# Side-chain swaps in a minibinder against a Streptomyces cupin

The target is a cupin from Streptomyces: MNIINPSEDRTIKTASAVMYGLAAPSQGSEQVATWKVSVIDGGESPVHVIDKDQIWMPIAGSFEFTVDGETEQISAGQALVVPAGSVRQFRSTGQPLEALVAMQAGALVSIPGTEGANPIPWAV

The starting binder is: MKYKSNEELLADLQKMQKEMPQEEFEERAVKAVEDFGAEKLNSELRIYLYFLLSDKKMRRLFR

Computed backbone of the complex, before any changes:
């Protein structure tokens, strides 16, 4: 049994959000990675692709998530499945938001129109 | 030219991000990438920058 505490070493700031790593392979979760995301007011992610399914579970606030050209608003108490291989982008709806995210370990992120794929630093 | 490799640039970007607020980081990061040459970025660093920088800054670098 491993209790995982917040750590600055697993906290990554992006232009649109702060990513708080929780349990992932480096914390002994070999098959599943989890983190908390705080999307800043006015924050908007890049358009990107991830090669594994993600489940987004808002715990406060709401945001828009565009998946393969379809946009929905998701709010606290709901869950969103973002399928592997989909082209996605999320954005703030004018209120800060927090969500928990779960994903299969070992996922890679890429940017349409750009070569290559990277590990997700807050989920390794 | 201050940076001779993608590894040197990445290390400095990571250091800057820990040391300063996001707005100051983005201003310095754009100048560092422009000095290095955006065309010289490997795919790892280019993808990383898409997340670290605002859309306005990214359009400035990768028009």
């Amino acid at each position: 049994m491993n209790i995982i505490n917040p750590s600055e070493d697993r906290t990554i700031k992006t232009a649109s959000a702060v990513m708080y790593g929780l349990a992932a392979p480096s914390q002994g979760s070999e098959q599943v990675a989890t983190w908390k995301v705080s999307v800043i007011d006015g924050g908007e992610s890049p358009v990107h692709v991830i090669d594994k399914d993600q489940i987004w579970m808002p715990i406060a606030g709401s945001f828009e998530f565009t998946v393969d050209g379809e946009t929905e608003q998701i709010s606290a108490g709901q869950a969103l499945v973002v399928p592997a291989g989909s082209v996605r982008q999320f954005r703030s709806t004018g209120q800060p938001l927090e969500a928990l995210v779960a994903m299969q370990a070992g996922a890679l992120v890429s940017i349409p129109g750009t070569e290559g794929a990277n590990p997700i630093p807050w989920a390794v | 030219m201050k940076y001779k490799s993608n590894e040197e640039l990445l290390a400095d970007l990571q250091k800057m991000q820990k040391e300063m607020p996001q707005e100051e980081f983005e201003e310095r990061a754009v100048k560092a990438v422009e000095d290095f040459g955006a065309e010289k970025l490997n795919s790892e660093l280019r993808i990383y920058l898409y997340f670290l920088l605002s859309d306005k800054k990214m359009r400035r670098l990768f028009r």

Every structure and binding effect described here is a computational prediction, not a measurement.

## Helices 1 and 3 against a target strand and loop

Should p.Gln17Ser/p.Ile47Met be adopted in the starting binder, the target is predicted to be held more tightly. Ser17, like the glutamine, hydrogen-bonds with target Lys13, and neighbouring binder Lys18 gains a salt bridge, a hydrogen bond and packing with target Glu8. Ile47 lies against target Ile111, Gly116, Ala117 and Asn118, whereas the unbranched methionine keeps Asn118 and reaches Val109. Binder Arg46 leaves target Thr114. Neither swap can be credited alone, and both carry forward into the reference, the best design so far.

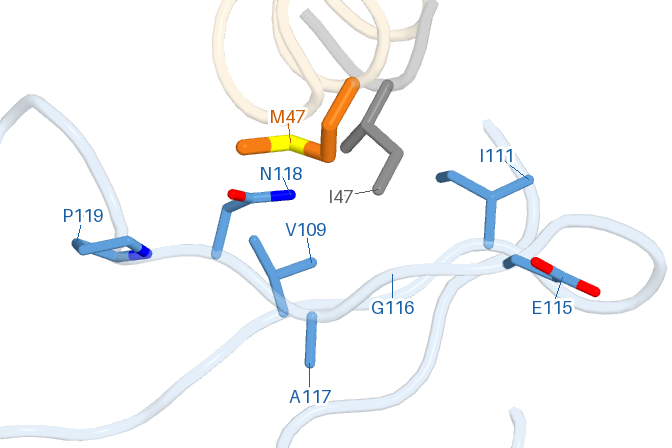
The p.Ile47Met swap, with the old side chain gray, the new one orange and target residues, including Val109, Ile111 and Asn118, blue. Here and below, any dashes link polar atoms that lie close in one sampled model; some don't hold up in repeat predictions, and the text doesn't count them.

For binding to the target, p.Tyr48Met is predicted to be beneficial. The tyrosine, on helix 3, touches target Ile12 and Pro121, while methionine touches only Pro121. A flexible nonpolar chain may fit the proline better than a rigid ring does. Binder Ser17 also gains a hydrogen bond to the target Lys13 backbone. Met48 joins the reference.

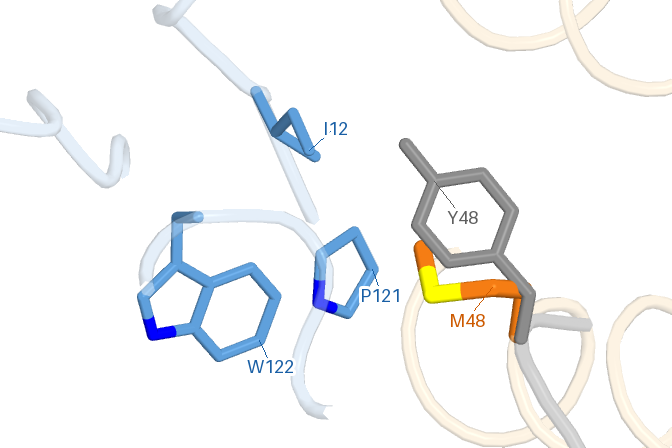
The p.Tyr48Met swap beside target Ile12, Pro121 and Trp122.

## Helix 2, helix 3 and the binder's loops

Re: p.Gln22Phe/p.Glu44Asp, the binder is expected to hold the target far more loosely, so neither swap is kept. In the reference, Gln22 on helix 2 hydrogen-bonds to target Lys13 and rests on Ala15, while the backbone of Glu44 on helix 3 bonds to target Asn118. The variant cannot be placed reliably. Phenylalanine cannot make glutamine's hydrogen bond, and aspartate is a poorer helix former than glutamate, so either could be responsible.

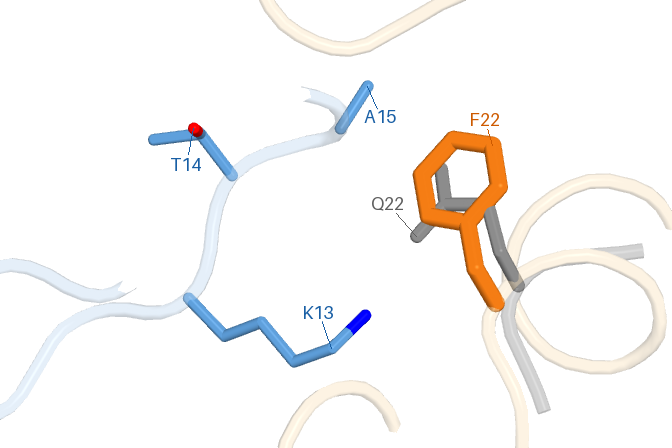
The p.Gln22Phe swap, laid onto the earlier design's pose, with target Lys13, Thr14 and Ala15.

Assessed with p.Ala38Lys, the binder is predicted to perform like the reference. Neither side chain at this loop position keeps in contact with the target, so the added charge presumably finds no partner there. Ala38 stays.

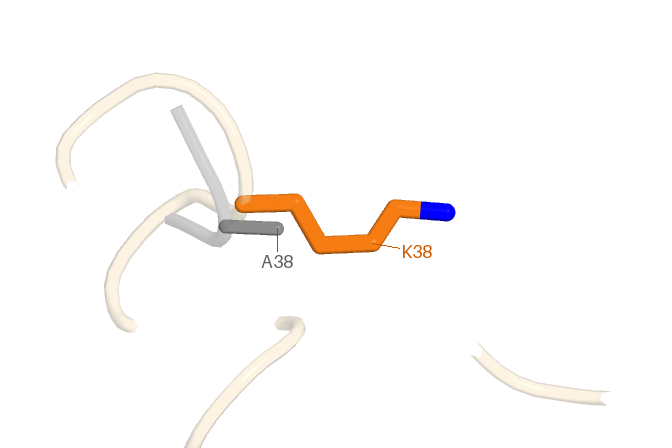
The p.Ala38Lys swap, with no target residue near enough to draw.

Should p.Tyr50Ser be adopted, the modelled grip on the target stays about the same. Tyr50 on helix 3 leans on target Ile111 and Thr114, and serine retains just Ile111. The ring therefore seems to add little, though the reference keeps it.

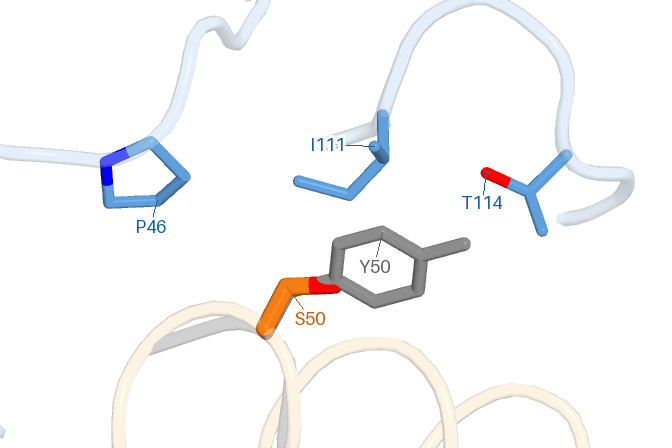
The p.Tyr50Ser swap near target Pro46, Ile111 and Thr114.

For predicted binding, p.Arg63Gln is inconsequential and is left out. The C-terminal arginine has no lasting target contact, and glutamine only grazes target Ile111 and Thr114. Binder Tyr50 trades target Thr114 for packing on Pro46 and a hydrogen bond to the target Val47 backbone, while binder Arg59 bonds to the backbone of the target's Glu44. These new contacts bring no evident gain.

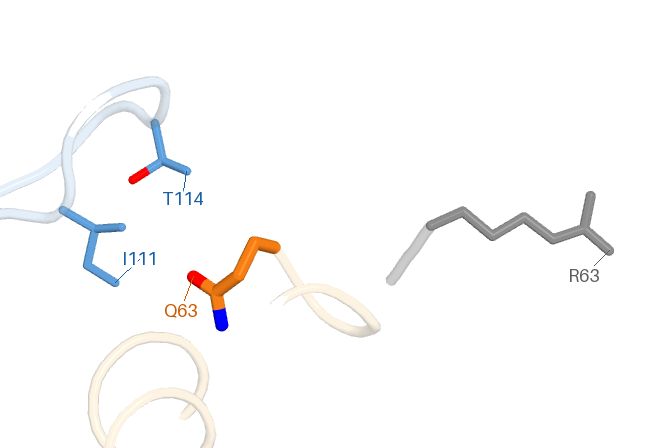
The p.Arg63Gln swap near target Ile111 and Thr114, with the old binder laid onto the new pose.

## Helix 1 at target Lys13, and helix 4

Re: p.Ser17Asn, the computed binding is looser, and Ser17 stays. Asparagine keeps the hydrogen bond to the target Lys13 backbone and adds packing and another bond with that residue. Binder Met20 and Leu52 also pick up target Lys13 and Thr14, respectively. However, binder Lys18 loses its whole hold on target Glu8, including the salt bridge, which plausibly outweighs the additions.

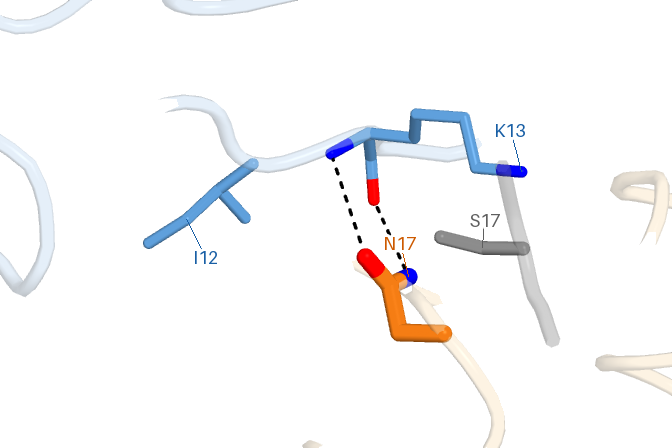
The p.Ser17Asn swap beside target Ile12 and Lys13.

Assessed with p.Met58Ile, the binder outperforms the reference in predicted binding, and Ile58 is carried forward. Neither residue at this helix 4 position steadily touches the target, so the contacts do not explain the result. An effect on the binder's own packing is possible, but that is a guess.

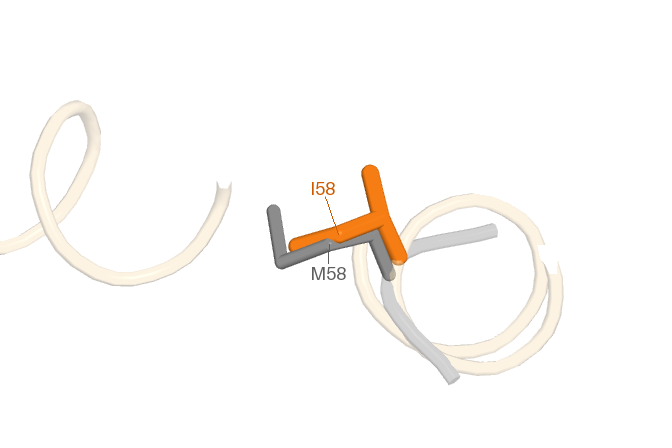
The p.Met58Ile swap, with no target residue within drawing range.

## Flanking contacts at target Thr114 and Glu8

Should p.Tyr50Lys be adopted, the target is expected to be held far more weakly. Lysine still lies against target Ile111 and replaces the packing on Thr114 with a hydrogen bond, which looks harmless. Since serine is tolerated here, losing the ring is an unlikely cause. The cost may instead come from partly burying a positive charge beside a nonpolar surface. Tyr50 stays.

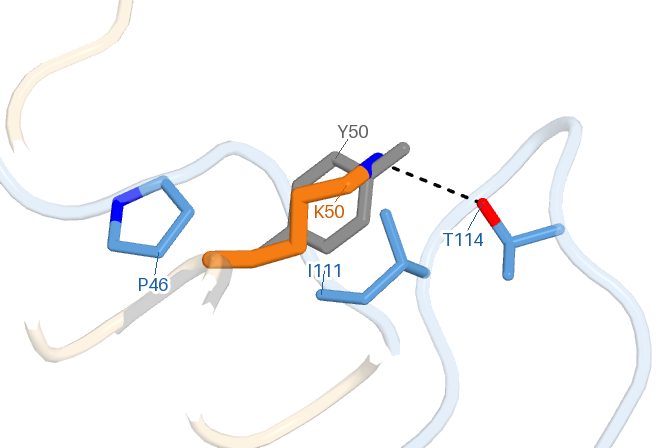
The p.Tyr50Lys swap with target Pro46, Ile111 and Thr114.

For binding to the target, p.Lys18Ala is predicted to be harmful. From helix 1, the lysine packs and forms a salt bridge with target Glu8, and hydrogen-bonds to the backbones of Glu8 and Thr11. Alanine is too short to reach and has no polar side-chain group. This single swap supports the idea that the Glu8 contacts matter, and Lys18 is retained.

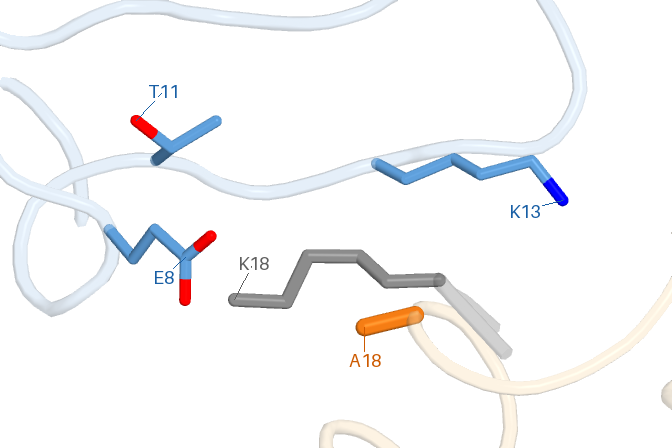
The p.Lys18Ala swap facing target Glu8, Thr11 and Lys13.

## Around target residues 12 to 15

Assessed with p.Leu52Phe, the binder matches the reference in modelled binding, more or less. Leucine on helix 3 skims target Lys13, Thr14 and Ala15, and phenylalanine just as lightly brushes Ile12, Lys13 and Ala15. The extra bulk apparently finds no pocket to fill, and Leu52 stays.

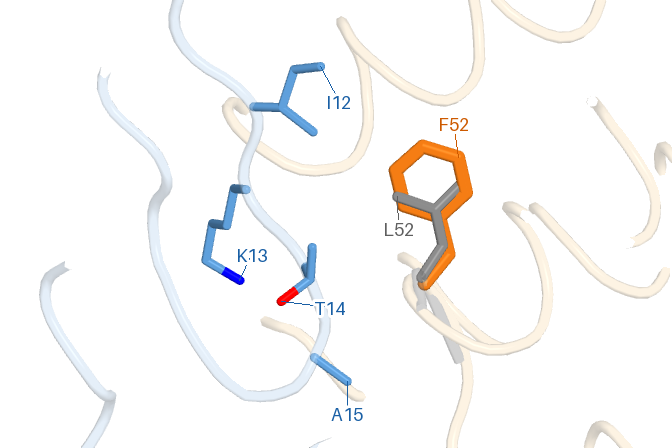
The p.Leu52Phe swap alongside target Ile12, Lys13, Thr14 and Ala15.

Should p.Phe51Ser be adopted, the predicted hold becomes far weaker, so the swap is dropped. The ring extends from helix 3 into a pocket formed by target Thr14, Pro46, His48, Val109 and Trp122. Serine keeps only Thr14 and the backbone-to-backbone hydrogen bond with target Ala15. Binder Met47 gains target Ser110 and Ile111, while binder Tyr50 loses Thr114. The likely problem is a largely nonpolar pocket left unfilled.

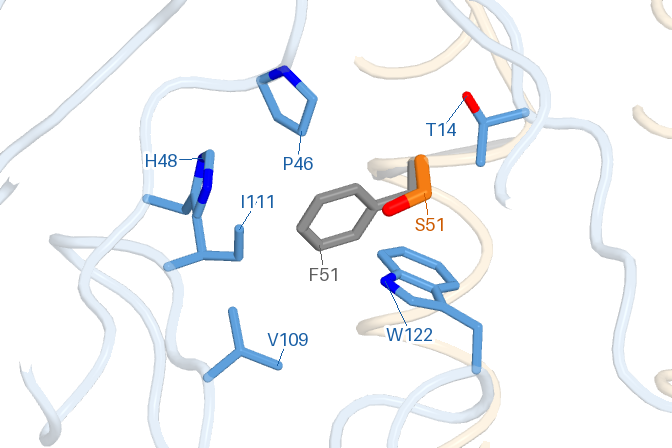
The p.Phe51Ser swap among target Thr14, Pro46, His48, Val109 and Trp122.

For computed binding, p.Gln14Trp/p.Ser17Trp is very harmful, and both swaps are discarded. Binder position 14 loses its faint touch on target Ile12. Trp17 settles against target Ile12 and Lys13 and still bonds to the Lys13 backbone, but binder Lys18 loses its salt bridge and its hydrogen bonds to target Glu8 and Thr11. As with asparagine, a residue larger than serine may displace Lys18, although Trp14 could share the blame.

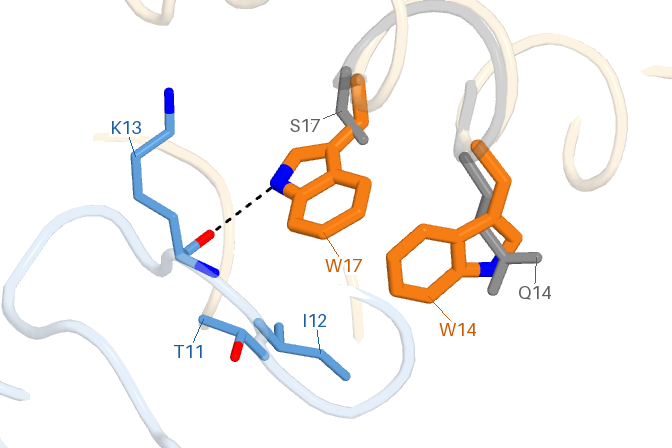
The p.Gln14Trp/p.Ser17Trp pair near target Thr11, Ile12 and Lys13, with the old binder laid onto the new pose.

Re: p.Phe51Asn, binding is predicted to be far looser, and Phe51 stays. No dependable arrangement of the complex emerges, so there are no new contacts to read. Together with serine, this suggests that a small polar side chain cannot replace the ring against target Pro46, His48, Val109 and Trp122.

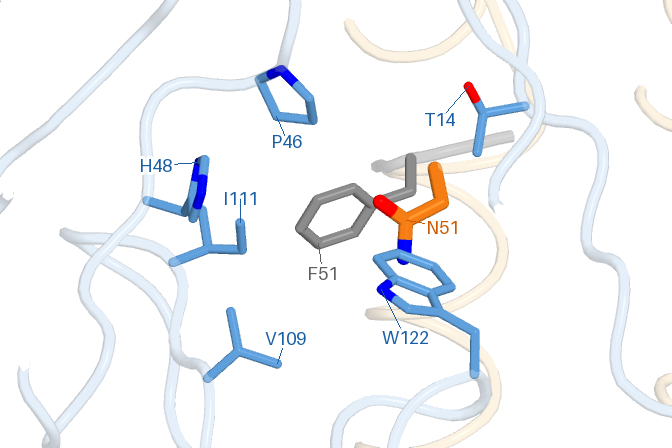
The p.Phe51Asn swap with target Thr14, Pro46, His48, Val109 and Trp122.

## Helix 3 along target Asn118

Assessed with p.Glu44Leu, the binder is expected to perform like the reference. The hydrogen bond to target Asn118 comes from the binder's backbone, so it survives, and leucine adds packing on the same residue. The negative charge seems dispensable, but with no clear gain Glu44 remains.

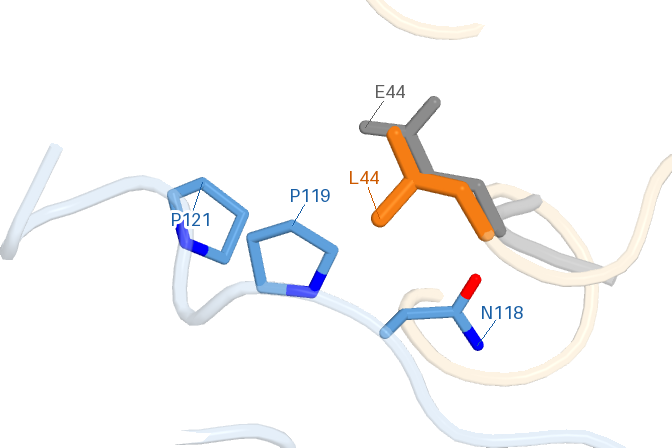
The p.Glu44Leu swap beside target Asn118, Pro119 and Pro121.

Should p.Met47Phe be adopted, the target is predicted to be held more weakly. Both side chains contact target Val109 and Asn118, but with phenylalanine the backbone of binder Ser43 loses its hydrogen bond to Asn118. The rigid ring may shift helix 3 where methionine can bend to fit. Met47 stays.

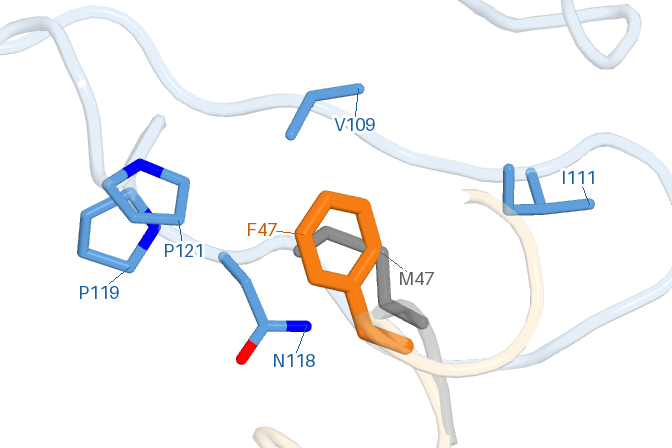
The p.Met47Phe swap near target Val109, Ile111 and Asn118.

## The whole interface

The best design of the series carries p.Gln17Ser/p.Ile47Met/p.Tyr48Met/p.Met58Ile and is predicted to bind far better than the start, with a confidently modelled interface.

Its sequence is: MKYKSNEELLADLQKMSKEMPQEEFEERAVKAVEDFGAEKLNSELRMMLYFLLSDKKIRRLFR

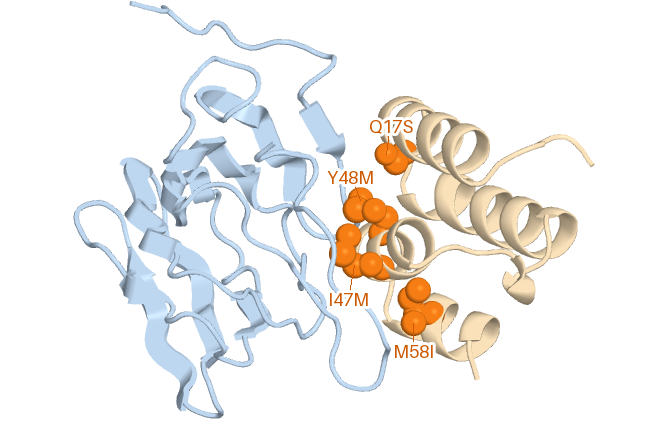
The final complex, with the target pale blue, the binder pale orange and side chains that differ from the start as orange spheres.

The predictions favor two anchors on the binder. One is a large nonpolar ring at position 51, filling the pocket around target Pro46, His48, Val109 and Trp122. The other is a long, positive side chain at 18, paired with target Glu8. Around them, they favor a small serine at 17 and flexible methionines at 47 and 48, against target Val109 and Pro121. Binder Gln22 and Ser43 supply hydrogen bonds to target Lys13 and Asn118, though neither is varied alone, and isoleucine is preferred at 58 without steady target contact.

The same predictions argue against small polar residues at binder position 51, lysine at 50, phenylalanine at 47, the Phe22 and Asp44 combination, and helix 1 swaps that cost Lys18 its partners. Added contacts alone are a poor guide, so check what each swap takes from its neighbours.